Client: How can a nanobody grip a patch that mixes exposed backbone, greasy side chains and scattered charges? My target is an ArnR1-like winged helix-turn-helix domain-containing protein from Bacteroidota.

Target: MDNKYTTLHTLAEISQEAPNPVQYLCTPREMILHSTFDWDLIHKHLTDLEAEGLVKVIKADTFLYTITQSGLDKISASQQKPAKELLLSFKDEVISK

Starting nanobody: EVQLQASGGGFVQPGGSLRLSCAASGSTSSISSMGWFRQAPGKEREFVSAIRLGGGGDSYYADSVKGRFTISRDNSKNTVYLQMNSLRAEDTATYYCAPPGVSLYDDDYDYWGQGTQVTVSS

Predicted complex (target, then binder):
Amino acid sequence: MDNKYTTLHTLAEISQEAPNPVQYLCTPREMILHSTFDWDLIHKHLTDLEAEGLVKVIKADTFLYTITQSGLDKISASQQKPAKELLLSFKDEVISK
Amino acid sequence: EVQLQASGGGFVQPGGSLRLSCAASGSTSSISSMGWFRQAPGKEREFVSAIRLGGGGDSYYADSVKGRFTISRDNSKNTVYLQMNSLRAEDTATYYCAPPGVSLYDDDYDYWGQGTQVTVSS
Repeated sequence: MDNKYTTLHTLAEISQEAPNPVQYLCTPREMILHSTFDWDLIHKHLTDLEAEGLVKVIKADTFLYTITQSGLDKISASQQKPAKELLLSFKDEVISK
Repeated sequence: EVQLQASGGGFVQPGGSLRLSCAASGSTSSISSMGWFRQAPGKEREFVSAIRLGGGGDSYYADSVKGRFTISRDNSKNTVYLQMNSLRAEDTATYYCAPPGVSLYDDDYDYWGQGTQVTVSS
């Protein structure tokens, strides 16, 4: 289930190296090279993410994928975990002393 | 901010040719890719072609136009072109240039491209 958000994160990482990530056209090759999943699963994830509005899929002479602003926002919300998760990380450091 | 201006449309007979231009101005260093889209009356907008402006500069085409249309760029003029050859009646549409993946929910989506009419008719 949540494996599709791993694929979203991969697309975001590739796209964020560009000046404007939501305008970057990502190819199947780029996704395959940066993912541990096989292509059938990557493509299924991206199609499901398009249904959620987080990715746009363009059928050209190859598939092309762009992350949407909502997709970037989803990744940012996941990476900015609640403060208690950060505190648990600090607690682990203190406990090990 | 980037401003996009599409031009070059017109009336042409089947088998004819047109070249569309998409001129970008403003903060053009933020543009990673450029795309052409088209919309015929009563139909949804569809992808036509795209070009990556960085990296390898690869070009992509919808199956319906591959072999007939060529996208290219002139970075010195911040302009992307769509050369359309062997035009058919089904190519009749308003053509828009925009970066791929742009959301059209905002009031300013016409802001990036004005569209140019291409009419292919005998």

Consultant: It needs to cover the greasy parts while replacing the hydrogen bonds that polar groups make with water. Numbering the nanobody sequentially, its CDR1 meets target N20, Q23 and L25, CDR2 meets Y24, L25 and E30, and CDR3 meets Q23 and L25. Its framework reaches the stretch from I58 to L64. All structures and binding effects here are computed, and none has been checked by experiment.

Client: What does G101D do in the binder's CDR3?

Consultant: Computed binding stays about level. Glycine grazes target V22 and T66, while aspartate grazes K56. The opposite charges apparently meet too loosely to help, so the start remains the running best.

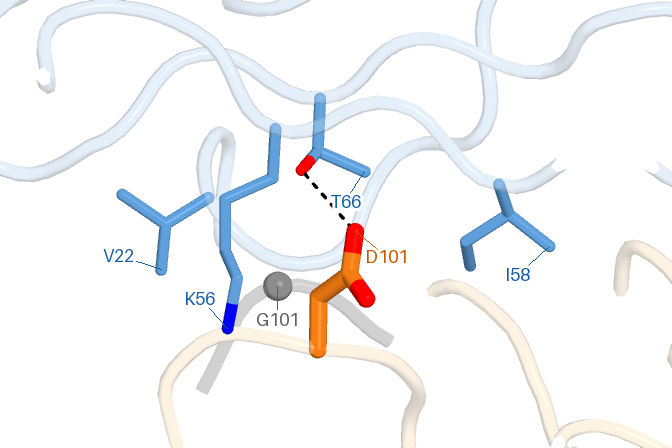
G101D near target V22, K56, I58 and T66, with the old side chain gray, the new one orange and target residues blue. Only one of the repeated predictions is pictured each time, with dashes for its possible hydrogen bonds; the text counts only contacts that most of the models share.

Client: And P99W, in the same loop?

Consultant: It ranks about the same and is not kept. Both residues rest against target Q23, and the larger ring finds no additional partner.

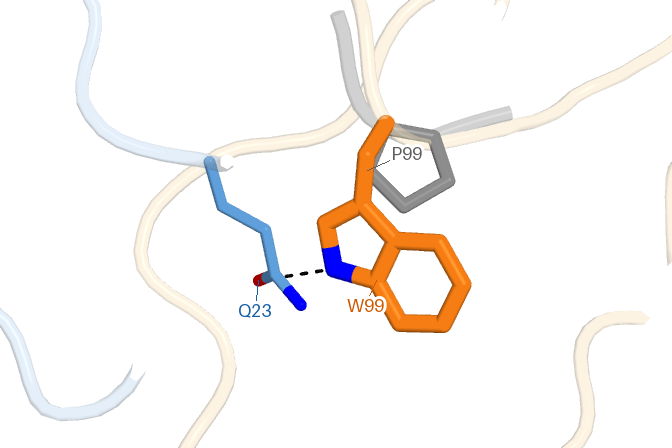
P99W beside target Q23.

Client: What about P100S next door?

Consultant: Predicted binding is essentially unchanged, so proline stays. Serine lies against target L25 as proline does, suggesting that the rigid ring is dispensable.

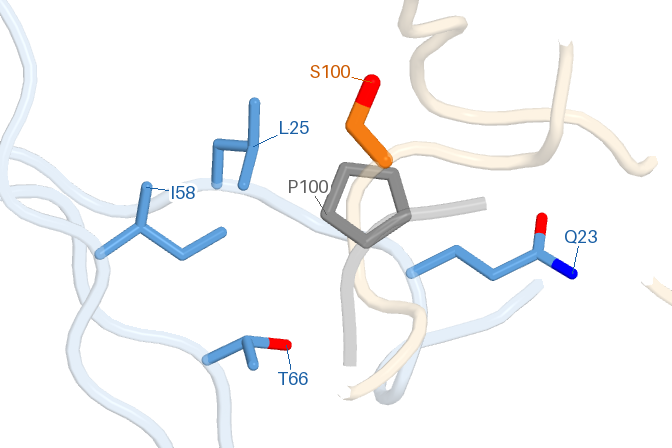
P100S with target Q23, L25, I58 and T66.

Client: How does S33K+S59T fare?

Consultant: It is predicted to bind far worse and is dropped. In CDR1, binder S33 hydrogen-bonds to the backbone of target Q23 and touches L25, while S59 in CDR2 has no lasting contact. The variant cannot be placed reliably. Crowding by lysine is plausible, but the edits are not separated.

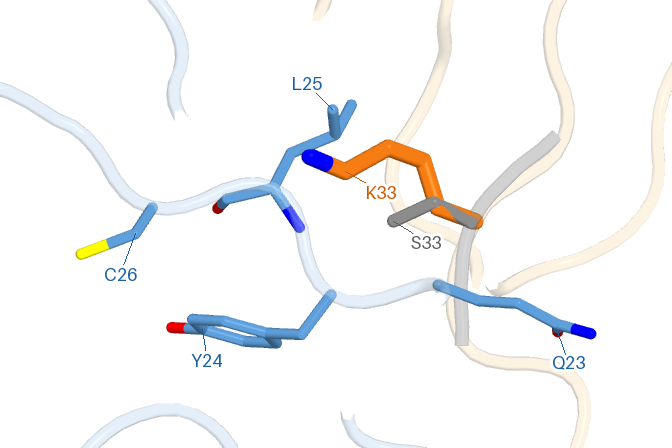
S33K laid onto the earlier design's pose, with target Q23, Y24, L25 and C26.

Client: What happens with S33G?

Consultant: The ranking holds roughly steady, and serine stays. Glycine gives up the hydrogen bond and the L25 contact, only brushing target Q23. The hydroxyl therefore seems optional.

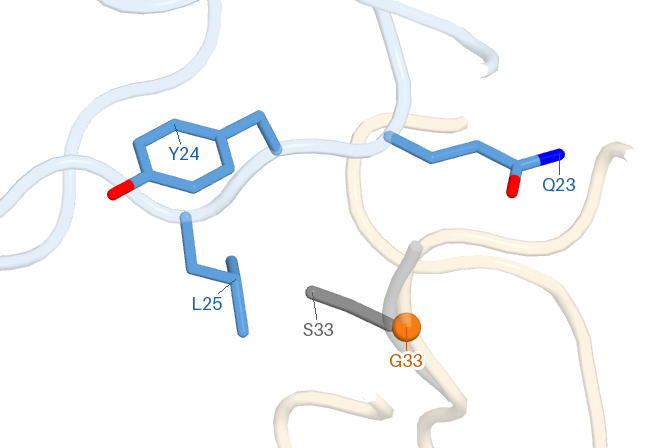
S33G with target Q23, Y24 and L25.

Client: And S30Y+S33V, both in CDR1?

Consultant: The calculation disfavors the pair, so neither carries forward. Binder S30 originally skims target P19, N20 and Q23, and S33 sits against Q23 and L25. With both enlarged, no dependable binding arrangement emerges, and either could be responsible.

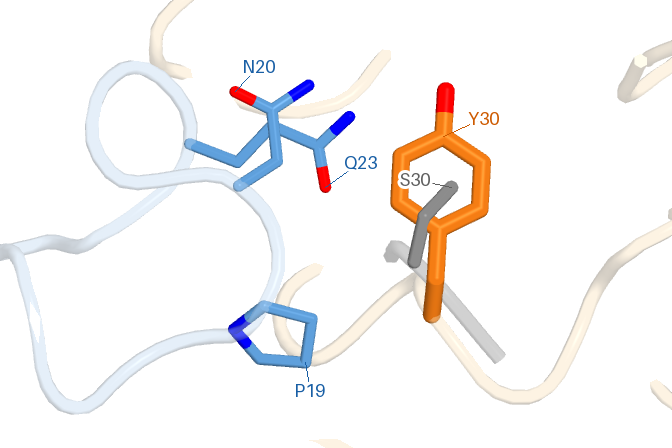
S30Y with target P19, N20 and Q23.

Client: What about S32T+S33I?

Consultant: This is a far poorer predicted binder, also discarded. The serines hydrogen-bond to the target backbone, S32 at N20 and S33 at Q23. Both replacements branch close to their own backbone and may crowd this approach, though the variant's placement is too uncertain to tell.

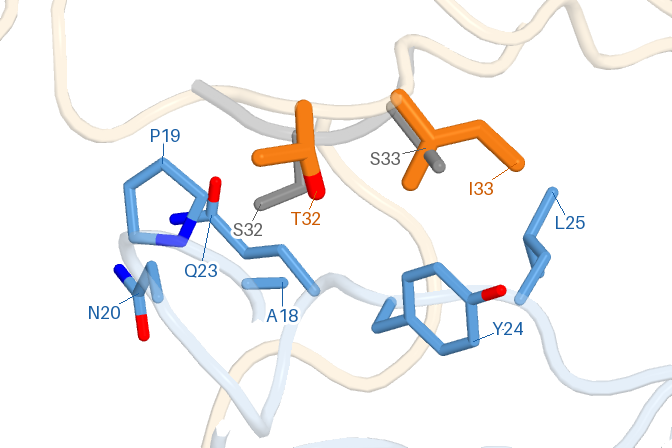
S32T+S33I laid onto the earlier design's pose, with target A18, P19, N20, Q23, Y24 and L25.

Client: And S33T alone?

Consultant: It ranks lower and is set aside, with no trustworthy model of its contacts. Threonine retains the hydroxyl that serine offers target Q23 but adds a methyl group. Since glycine is tolerated, I infer that space is the constraint.

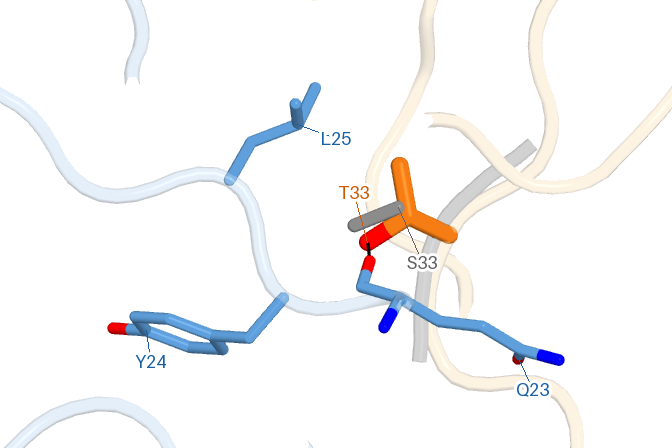
S33T with target Q23, Y24 and L25.

Client: What does R52P do in CDR2?

Consultant: Computed binding goes down, so arginine stays. It lies against target Y24 and L25, hydrogen-bonds to Y24 and the L25 backbone, and forms a salt bridge with E30. The proline variant has no clear docking position. Proline cannot donate a hydrogen bond and might also distort the loop.

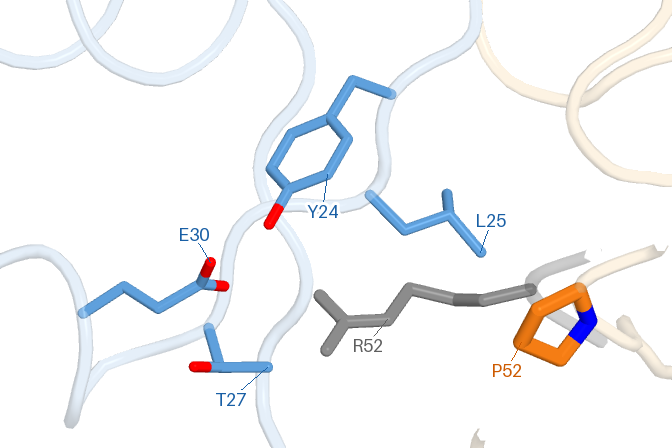
R52P with target Y24, L25, T27 and E30.

Client: How about S29I in CDR1?

Consultant: The prediction is much the same, and the edit is not retained. Serine just reaches target P19, while isoleucine has no consistent partner, so its greasy surface seems to go unused.

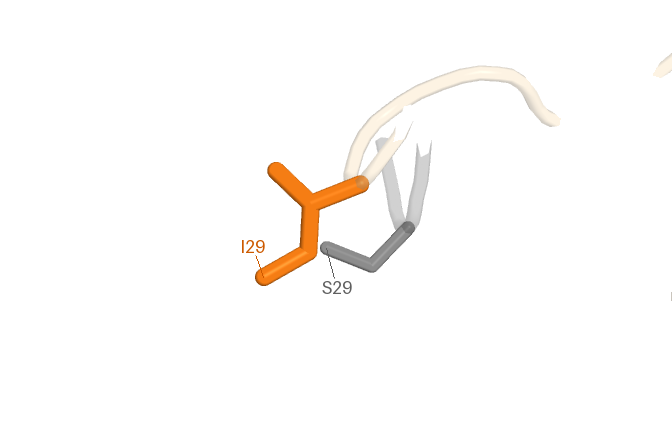
S29I, with no target residue close enough to draw.

Client: What about R52N?

Consultant: It is predicted to bind better and becomes the running best. Asparagine keeps the contacts with target Y24 and L25 and the hydrogen bond to the L25 backbone, but loses the Y24 hydrogen bond and E30 salt bridge. Binder D63 also loses its salt bridge to target K59.

Meanwhile, the backbones of binder S30 and S33 gain hydrogen bonds to target N20 and Q23 respectively, and S33 settles against Q23. The shorter donor may let CDR1 seat more closely. Exposed salt bridges often contribute little, because water competes for their charges.

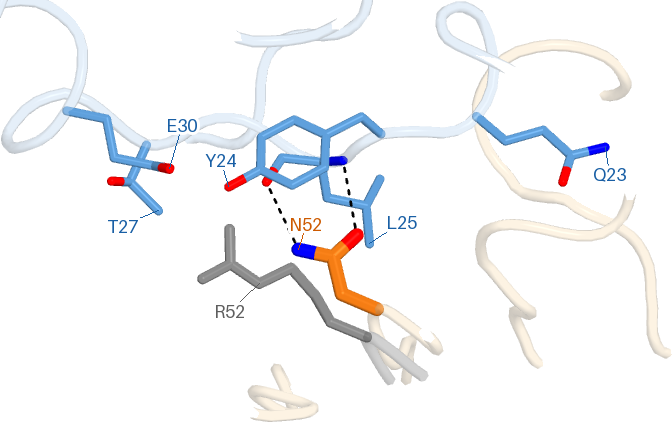
R52N with target Q23, Y24, L25, T27 and E30.

Client: With that in place, what does S33Q do?

Consultant: It ranks far lower and is rejected. Serine now hydrogen-bonds to target Q23 through both backbone and side chain, while the glutamine variant yields no reliable complex. Although polar, glutamine is probably too large here.

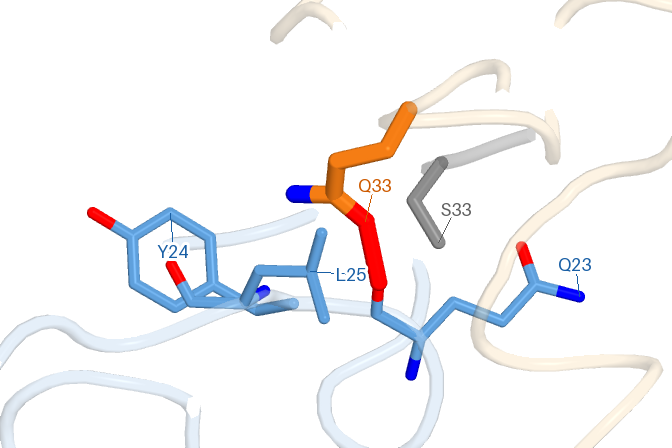
S33Q with target Q23, Y24 and L25.

Client: And V102Q in CDR3?

Consultant: The calculation favors it, and it joins R52N in the running best. Valine lightly touches target V22 and Q23, and glutamine only Q23. These contacts do not explain the gain.

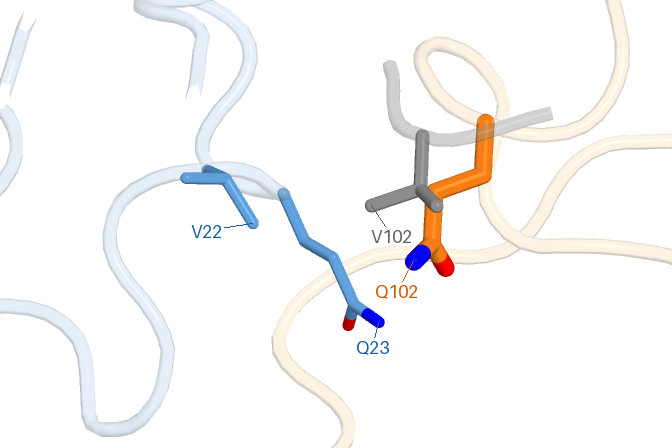
V102Q with target V22 and Q23.

Client: What comes of S30D+P100M?

Consultant: Computed binding goes up, and both edits enter the running best. Binder D30 keeps the hydrogen bond from its backbone to target N20, and M100 takes over proline's contact with L25. Binder Q102 now leans on target T68 and hydrogen-bonds to the Q69 backbone, while binder P99 and L104 lose contact with Q23 and I58 respectively. Flexible, nonpolar methionine may suit the leucine and let CDR3 shift, but neither edit can be credited alone.

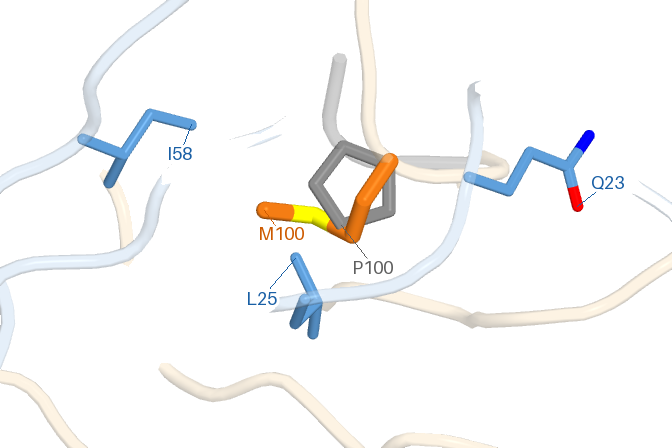
P100M with target Q23, L25 and I58.

Client: What about G56Y in CDR2?

Consultant: It ranks about level, so glycine stays. Neither residue engages the target consistently. Binder P99 regains contact with target Q23, without evident benefit.

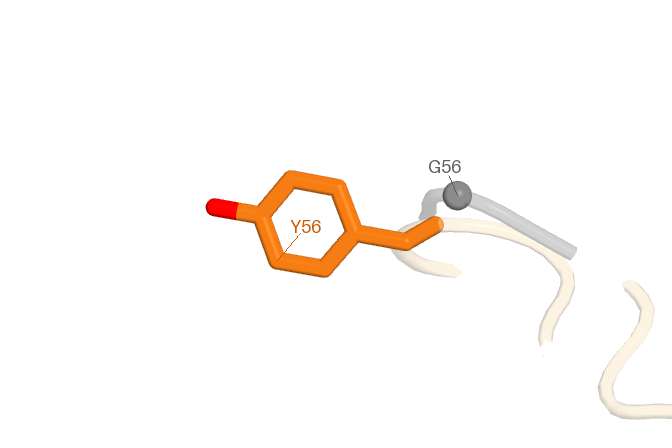
G56Y, with no target residue close enough to draw.

Client: And M100R in CDR3?

Consultant: It is predicted to bind far worse, so methionine remains. Arginine contacts target I58 as well as L25, and binder P99 returns to Q23. However, the hydrogen bonds from binder D30 to target N20 and from Q102 to Q69 disappear. Proline, serine and methionine are all uncharged, so a bulky charge between these greasy residues may be costly and unsettle the loops.

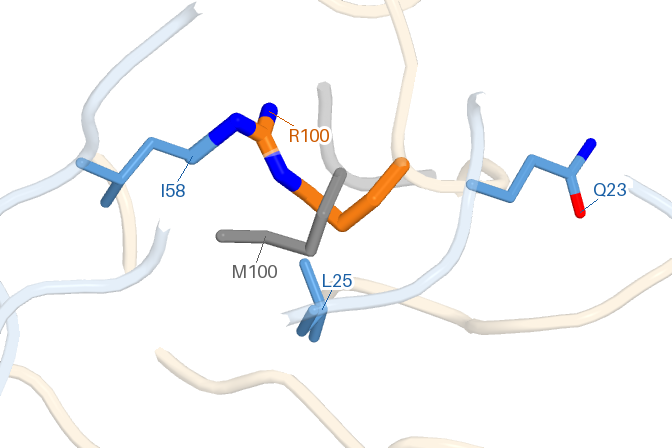
M100R with target Q23, L25 and I58.

Client: Which design comes out best overall?

Consultant: The one carrying S30D+R52N+P100M+V102Q. It is a far better predicted binder than the start, with a confidently modeled interface.

Final nanobody: EVQLQASGGGFVQPGGSLRLSCAASGSTSDISSMGWFRQAPGKEREFVSAINLGGGGDSYYADSVKGRFTISRDNSKNTVYLQMNSLRAEDTATYYCAPMGQSLYDDDYDYWGQGTQVTVSS

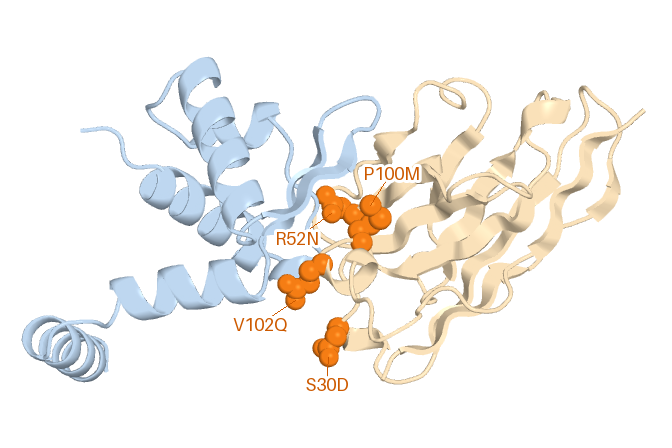
The final complex, with the target pale blue, the binder pale orange and side chains that differ from the start as orange spheres.

Client: So what does this target want from a binder?

Consultant: The predictions favor a close fit along target N20 to L25, with hydrogen bonds involving the backbone of either partner. Binder D30, S32 and S33 supply these, and position 33 should stay as small as serine or glycine. At 52, the compact donor asparagine is preferred to arginine or proline. An uncharged residue at 100 suits target L25, and glutamine at 102 reaches T68 and Q69.

The rest of the modeled interface is untested by edits. Binder F47 covers target I58 and A60, Y60 covers L25, T27, T62 and L64, Y61 and K66 hold D61, and Y105 meets K56.

The calculations argue against larger or branched side chains at 33, proline at 52 and arginine at 100. Added bulk at 29, 56 or 99 brings no predicted gain.